# Variants of a minibinder against a DsbD N-terminal domain-containing protein

The target was the thiol:disulfide interchange protein DsbD N-terminal domain-containing protein from Myxococcota.

Target sequence: MARSVRSGRVVRWLALAMLGWAPAAAQRDPGWEVRVAERIDVAAGATVQLPIALAVDRGLTVSRDAAVIIDLTPEAGVTVKKRRLGRGDAVDPEADAPRFAATVHGDVPGEHAVRLRVRFWLCRSRTCRPIDVQRVATVAVTGETPSADAGLDAPR

Starting binder sequence: QEMESEYRKLFAFQENILNYLEDVPELIGYSKKYSKENYEEFKKMSKKELLEKVISHIEKILEKYDFKDEDEKEDLEIALEYFKKKLKELQ

Predicted complex (target, then binder):
């Protein structure tokens, strides 16, 4: 009967789905990520925002009951407005996964690091575990250029 | 059911103690909100006493609670090791 041949396509479709999915998710999915811009640019004497995001998978939260602590340690050549950020400094303090923007001032032309230590508690429904990670952002501080060359100061 | 109640109490207690243990008094405002009834007790305790108490509670749960969610058990094991490390650093 020709109609039973069509059920074989459904089985092949399911088998292809199984073959295409098997290994990756079990190996490298911690359920959270701390995203920091790896590089930002600022003119000497100016400020720029360094974005920091605490991302969590569905069903997880950054604890509201425990502190969020972001410590920023700039190298000589740059300064930061506030060396320790908490949830109250977030762009969205009430979010399950808060975002931050650290203000960085470019003091000396060159490339300088801002080191971050990010601490928070990652919660499931009833339990939490500590997260304590480090990140590094490079701040490229550009020197002044002569104003005689219009259009050189702001490449997009 | 009785173990579930103790577990929820420990969970709330654990979170409040974490704020005090991280030594960030300018950020403790959230912990005051969630630990009002225990705040006066916490103020009387040293960091060592708080750490010993939270370690004891986690160990009791890990010994006696039948975990259906392995991730929940792992969270407590990781938190236990964290608090033990903090206690060691104080001494």
């Amino acid at each position: 009967m020709a109609r039973s041949v069509r059920s074989g396509r459904v089985v092949r479709w399911l088998a292809l789905a199984m073959l295409g999915w098997a290994p990756a998710a079990a190996q490298r999915d911690p359920g959270w990520e701390v995203r920091v811009a790896e590089r930002i640019d600022v003119a000497a004497g100016a400020t720029v925002q360094l974005p920091i995001a605490l991302a969590v998978d569905r069903g997880l939260t950054v604890s509201r009951d425990a502190a969020v602590i972001i410590d920023l340690t700039p190298e000589a050549g740059v300064t930061v407005k506030k060396r320790r950020l908490g949830r109250g400094d977030a762009v969205d303090p009430e979010a399950d996964a808060p975002r931050f923007a650290a203000t960085v001032h470019g003091d000396v032309p060159g490339e300088h690091a801002v080191r971050l230590r990010v601490r928070f508690w990652l919660c499931r429904s009833r339990t939490c575990r500590p997260i304590d990670v480090q990140r590094v952002a490079t701040v490229a501080v550009t020197g002044e250029t002569p104003s005689a060359d219009a259009g050189l100061d702001a490449p997009r | 059911q009785e173990m579930e109640s103790e577990y929820r109490k420990l969970f709330a207690f654990q979170e409040n103690i974490l704020n005090y243990l991280e030594d960030v008094p300018e950020l403790i405002g959230y912990s005051k909100k969630y630990s009002k009834e225990n705040y006066e007790e916490f103020k009387k305790m040293s960091k060592k006493e708080l750490l010993e108490k939270v370690i004891s509670h986690i160990e009791k749960i890990l010994e006696k609670y039948d975990f259906k969610d392995e991730d929940e058990k792992e969270d407590l094991e990781i938190a236990l090791e964290y608090f033990k490390k903090k206690l060691k650093e104080l001494q």

All structures and effects on binding were computed rather than measured.

1. The predicted effect of I78M on target engagement was a large reduction relative to the starting design. Binder Ile78, in helix 4, had rested against target Arg129 and Pro130, whereas the methionine variant could not be placed reliably on the target. A compact, branched side chain may suit this surface better than a long, flexible one.

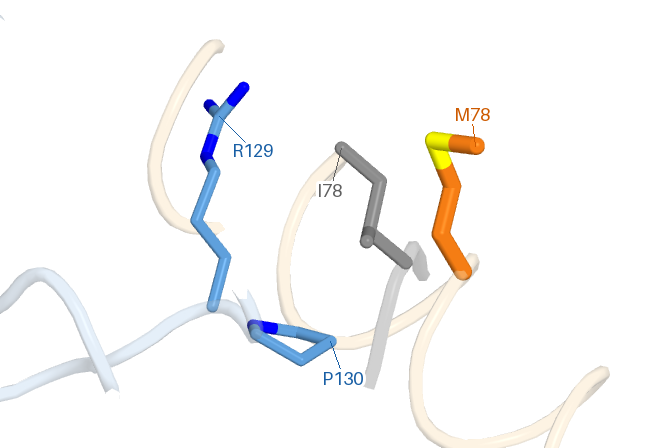
I78M overlaid on the earlier pose near target Arg129 and Pro130, with the old side chain in gray, the new one in orange and target residues in blue. Each close-up shows one of several predicted models, with close polar atoms joined by dashes; the text counts only contacts that most of the models share.

2. The modeled interaction of the L18D variant gained considerable strength over the starting design. Binder Leu18, in helix 1, had lain against target Trp121, and aspartate kept that contact while adding a hydrogen bond to it. The contacts alone did not establish the cause, but a side chain smaller than leucine may fit more easily beside the indole ring. L18D was carried forward.

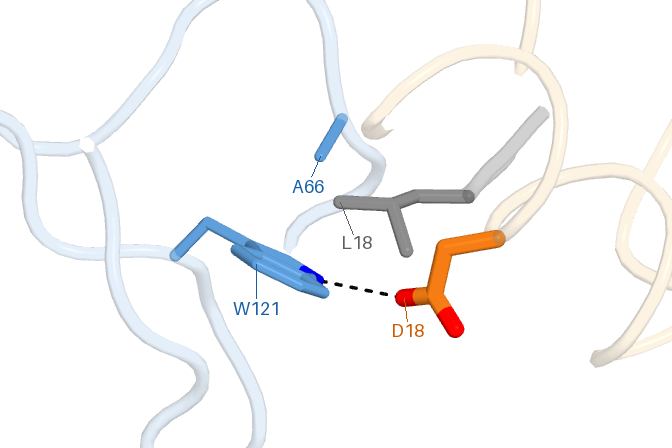
L18D beside target Ala66 and Trp121.

3. When D75L was modeled, it appeared to impair binding severely relative to the best design so far. In helix 4, binder Asp75 had formed salt bridges with target Arg124 and Arg129, hydrogen-bonded to Thr127 and touched Cys128. Leucine can make none of these polar interactions, which probably explained why no dependable binding arrangement emerged.

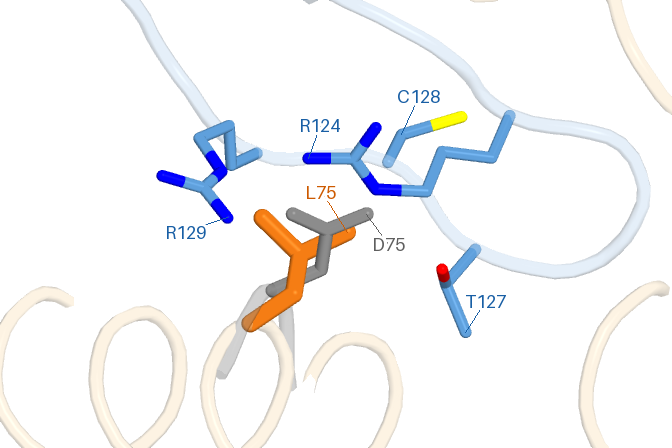
D75L overlaid on the earlier pose, with target Arg124, Thr127, Cys128 and Arg129.

4. With E15N, predicted target engagement was comparable to that of the best design so far. Binder Glu15, in helix 1, had hydrogen-bonded to target Ser63 and touched Ala66, Cys128 and the similarly charged Asp65. Asparagine retained only the Asp65 and Ala66 contacts, so relief of charge repulsion may have been offset by lost interactions. The mutation was not kept.

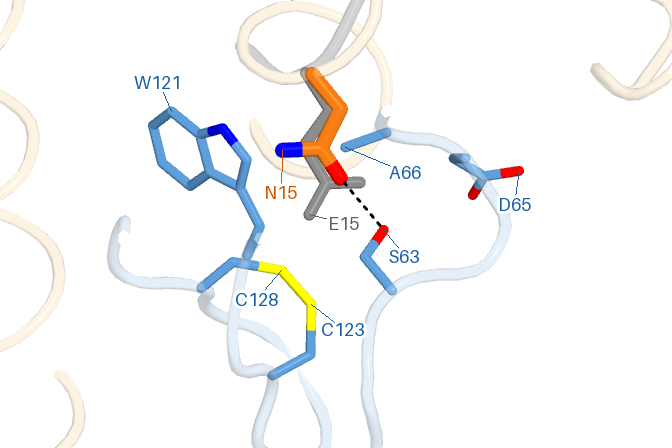
E15N with nearby target residues, including Ser63, Asp65, Ala66 and Cys128.

5. The A79L variant lost much of its predicted binding strength against the best design so far. Like alanine, leucine at this helix 4 position touched target Trp121, but the binder shifted. Binder Asp75 lost its hydrogen bond to target Thr127 and its contact with Cys128, and binder Ile78 left target Pro130, although binder Tyr7 gained a hydrogen bond to target Thr127. The added bulk probably displaced the helix.

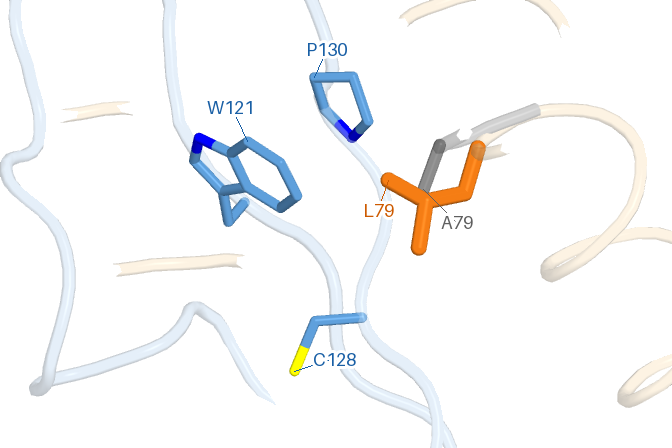
A79L beside target Trp121, Cys128 and Pro130.

6. In the model, D75Y appeared to weaken binding greatly compared with the best design so far. No reliable complex was obtained. Tyrosine offers a hydroxyl group, but it lacks the charge with which binder Asp75 had paired with target Arg124 and Arg129, and its ring may also have been too large for the site.

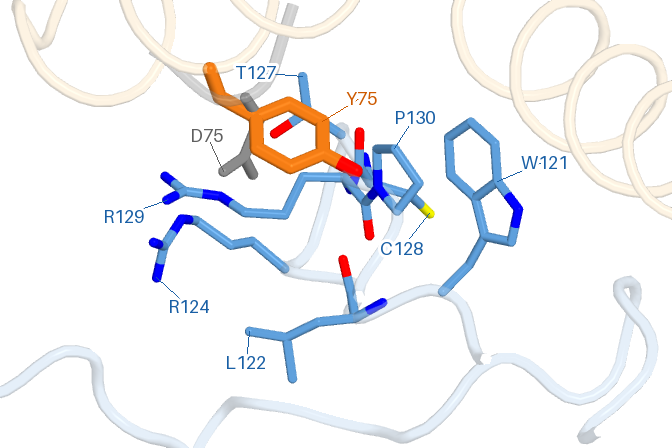
D75Y overlaid on the earlier pose, with target residues including Arg124, Thr127 and Arg129.

7. The computed effect of E72T was a steep fall in engagement relative to the best design so far. In that design, binder Glu72 of helix 4 had lain against target Arg124 and Thr127. With threonine, the placement of the binder became uncertain. This arginine-rich target loop may favor the reach and negative charge of glutamate.

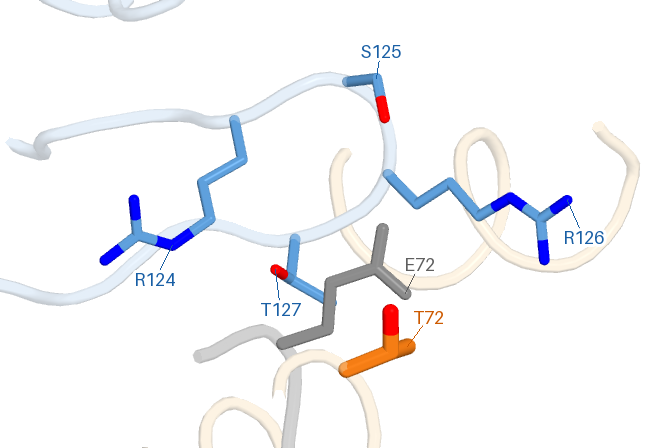
E72T overlaid on the earlier pose, with target Arg124, Ser125, Arg126 and Thr127.

8. The interaction made by the D75S variant was predicted to be far weaker than that of the best design so far. The binder shifted, and serine only grazed target Thr127, Cys128 and Arg129, without the salt bridges of aspartate. Since a small polar residue fared poorly, as leucine and tyrosine had, the carboxylate itself seemed to matter.

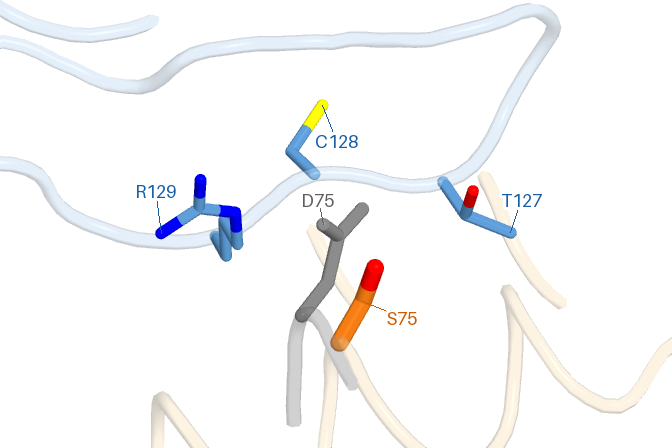
D75S near target Thr127, Cys128 and Arg129, with the previous binder overlaid on the new pose.

9. Modeling of E72R indicated severely impaired binding compared with the best design so far. The binder adopted a different pose, in which residue 72 no longer touched target Arg124 and Thr127 and instead lay near the like charges of target Arg117 and Arg119. Together with E72T, this suggested that length alone was insufficient and that an acidic side chain was preferred.

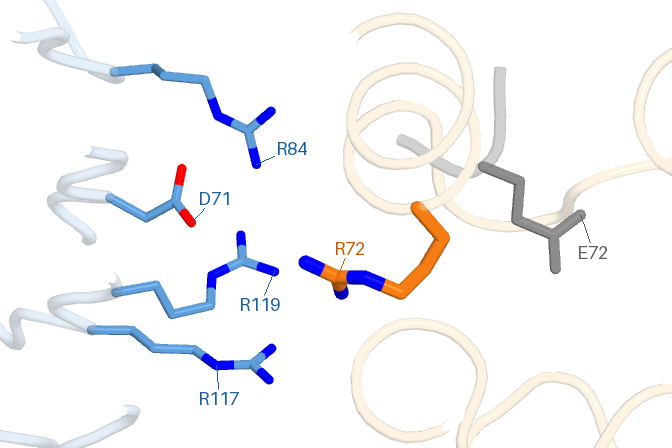
E72R near target Asp71, Arg84, Arg117 and Arg119, with the previous binder overlaid on the new pose.

10. Predicted engagement with D18V was similar to that of the best design so far. Valine gave up the hydrogen bond to target Trp121 but touched both Trp121 and Ala66, and binder Glu22 gained contact with target Ile69. The hydrogen bond therefore seemed dispensable, and the advantage over leucine may have come from the smaller size shared by valine and aspartate. Binder Asp18 was retained.

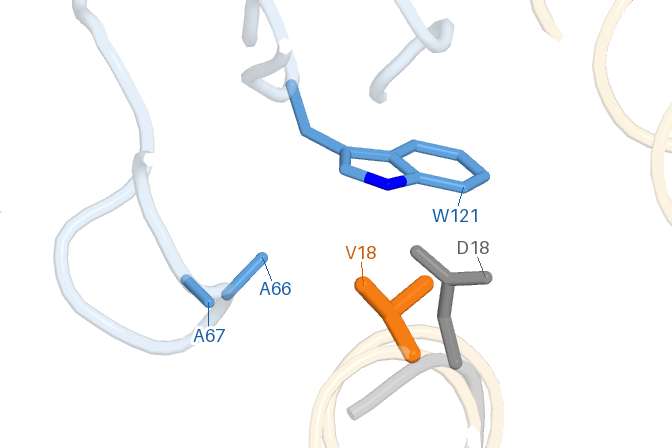
D18V beside target Ala66, Ala67 and Trp121.

11. The E15L variant gained substantially in predicted binding strength over the best design so far. Leucine lost the hydrogen bond to target Ser63 but removed the like charge beside Asp65, kept contact with Asp65, Ala66 and Cys128, and reached Trp121. Binder Phe11 and Glu22 also gained contacts with target Cys123 and Ile69, respectively. Because charge removal in E15N had not sufficed, hydrophobic packing probably contributed. E15L was carried forward with L18D.

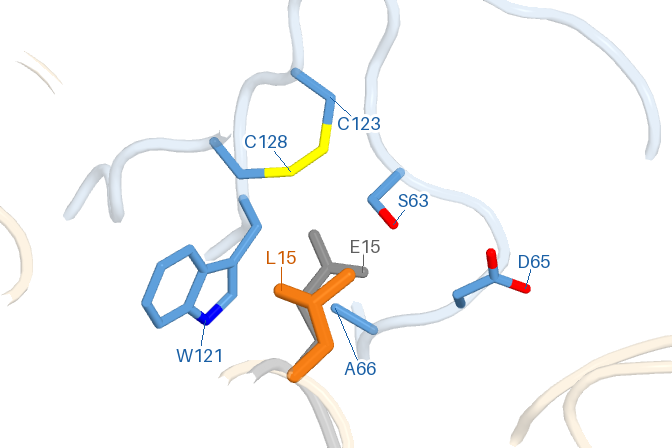
E15L among target Ser63, Asp65, Ala66, Trp121, Cys123 and Cys128.

12. When F83I was modeled, it appeared to impair binding greatly relative to the best design so far, now E15L/L18D. Binder Phe83, in helix 4, had met target Trp121, but isoleucine made no persistent contact with the target. The binder moved, its Tyr7 and Phe11 parted from target Thr127, and Phe11 also left target Cys123. The reach of the aromatic ring may have helped seat the whole interface.

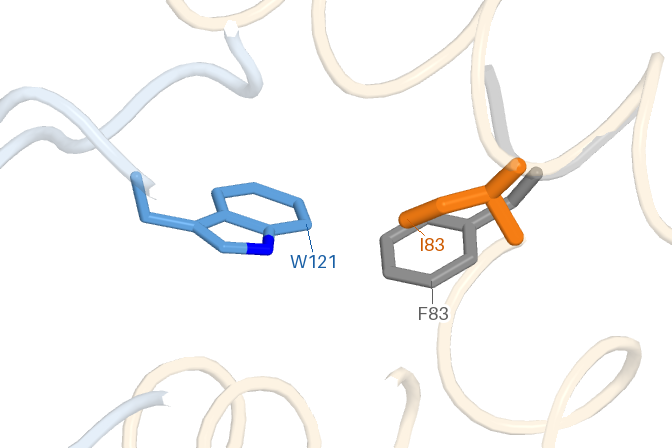
F83I beside target Trp121.

13. The predicted effect of S31N on engagement was negligible relative to the best design so far. Both serine and asparagine at this helix 2 position only brushed target Asp65, consistent with a peripheral role. Elsewhere, binder Asp75 gained packing against target Arg124, while binder Phe11 lost contact with target Cys123. The mutation was not adopted.

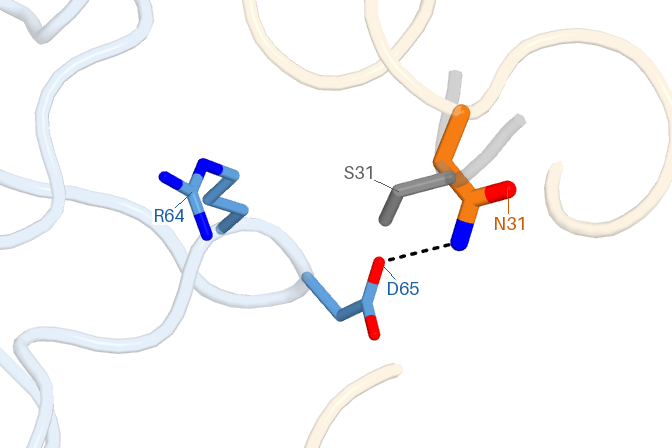
S31N near target Arg64 and Asp65.

14. The modeled interaction of the F11K variant roughly kept the strength of the best design so far. Binder Phe11, in helix 1, had covered target Cys123, Arg126, Thr127 and Cys128. Lysine still touched the cysteines and hydrogen-bonded to the backbone of target Arg124 and Ser125, which may have compensated for the missing ring. Phenylalanine was retained.

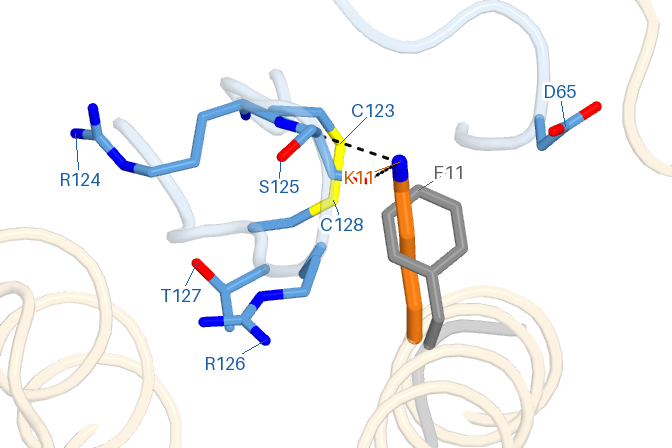
F11K with target Asp65 and the segment from Cys123 to Cys128.

15. In the model, E74Q appeared to leave binding about level with the best design so far. At this helix 4 position, the salt bridge and packing with target Arg129 gave way to a hydrogen bond, apparently an adequate substitute. Binder Phe11 lost contact with target Cys123 and Cys128, and binder Leu76 with target Thr127, at no evident cost. The mutation was not kept.

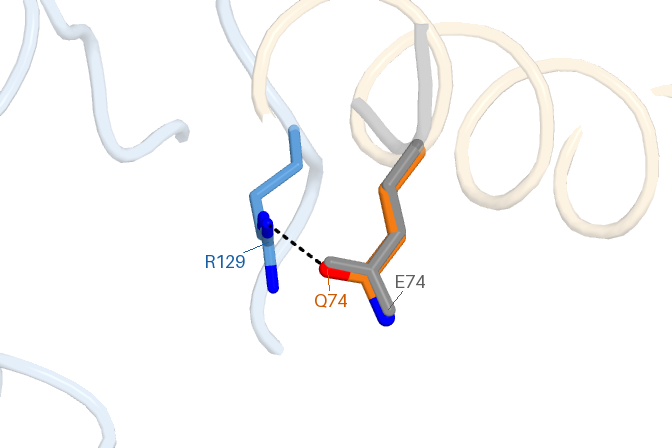
E74Q beside target Arg129.

16. D75L, this time in the E15L/L18D background, sharply reduced predicted engagement relative to the best design so far. Binder Asp75 had still bridged target Arg124 and Arg129 and hydrogen-bonded to Thr127, and the leucine variant again had no well-defined placement. The added packing in helix 1 evidently could not make up for this polar network.

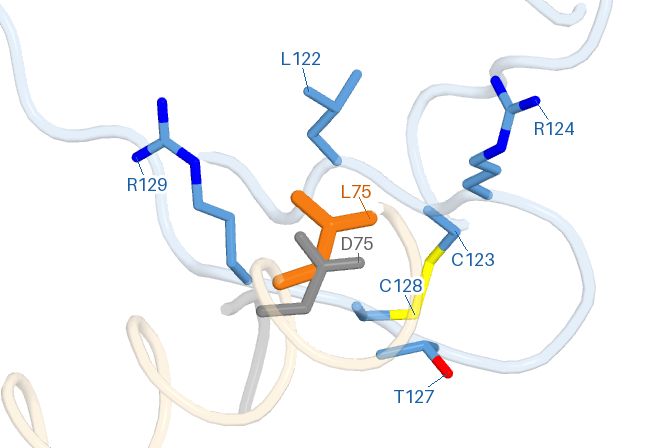
D75L with target residues including Arg124, Thr127, Cys128 and Arg129.

17. The D71K variant lost considerable computed binding strength against the best design so far. Binder Asp71, in helix 4, had rested against target Arg124. Lysine kept the contact but placed a positive charge beside the arginine. Repulsion probably outweighed a new hydrogen bond between binder Glu72 and target Ser125.

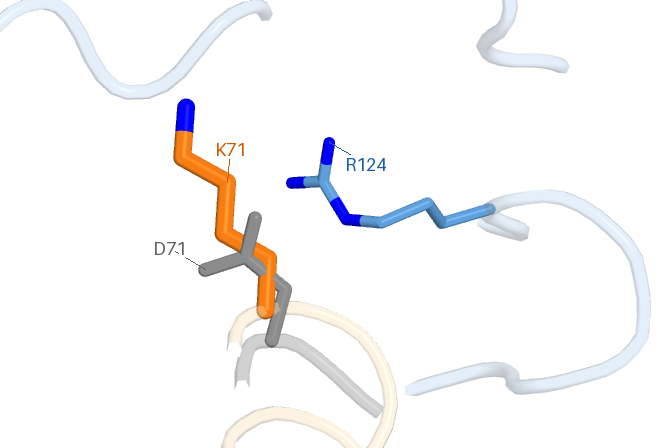
D71K beside target Arg124.

18. Modeling of F11N suggested that binding was essentially unchanged from the best design so far. Asparagine replaced the packing of the ring on target Cys123, Arg126, Thr127 and Cys128 with a hydrogen bond to the Arg126 backbone. Binder Glu72 and Asp75 gained packing against target Arg126 and Arg124, respectively, while binder Lys86 approached the like charge of target Arg119. As with F11K, backbone hydrogen bonding seemed able to stand in for the ring. The mutation was not adopted.

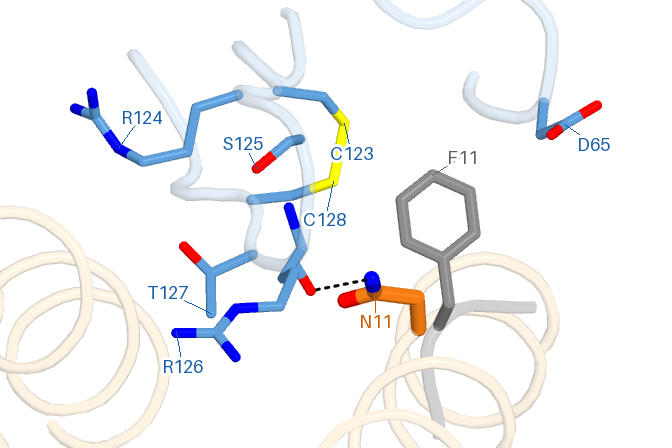
F11N with target Asp65 and the segment from Cys123 to Cys128.

The best design overall was E15L/L18D. It had a confidently modeled interface and was predicted to bind far better than the starting design.

Final binder sequence: QEMESEYRKLFAFQLNIDNYLEDVPELIGYSKKYSKENYEEFKKMSKKELLEKVISHIEKILEKYDFKDEDEKEDLEIALEYFKKKLKELQ

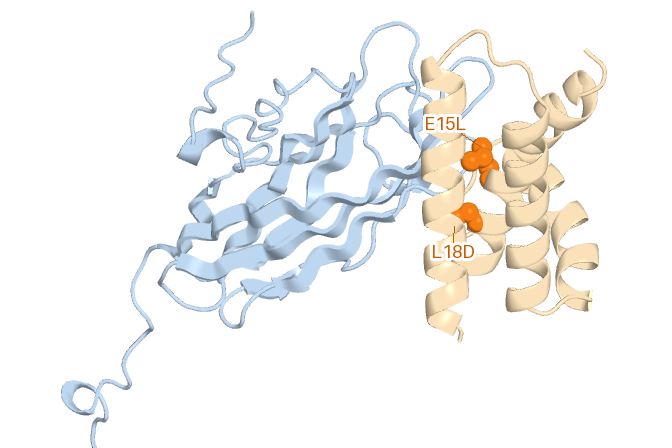
The whole final complex, with the target in pale blue, the binder in pale orange and the E15L/L18D side chains as orange spheres.

The predictions favored a binder that presented acidic side chains from helix 4 to target Arg124, Arg126 and Arg129. Binder Asp75 tolerated none of the replacements tried, Glu72 was preferred to threonine or arginine, and Asp71 to lysine. Around target Trp121 and Pro130, they favored closely fitted packing: leucine at binder position 15, a compact aspartate or valine at 18, branched isoleucine at 78, small alanine at 79 and aromatic phenylalanine at 83.

Binder positions 11, 31 and 74 were more permissive and accepted the polar replacements tried. Binder Glu4, Tyr7, Asn19, Glu22 and Tyr82 were among the other interface residues, but their preferences were not tested. The changes to avoid, according to the predictions, were loss of the carboxylate at 72 or 75, positive charge at 71 or 72, leucine at 18 or 79, methionine at 78 and a shorter aliphatic side chain at 83.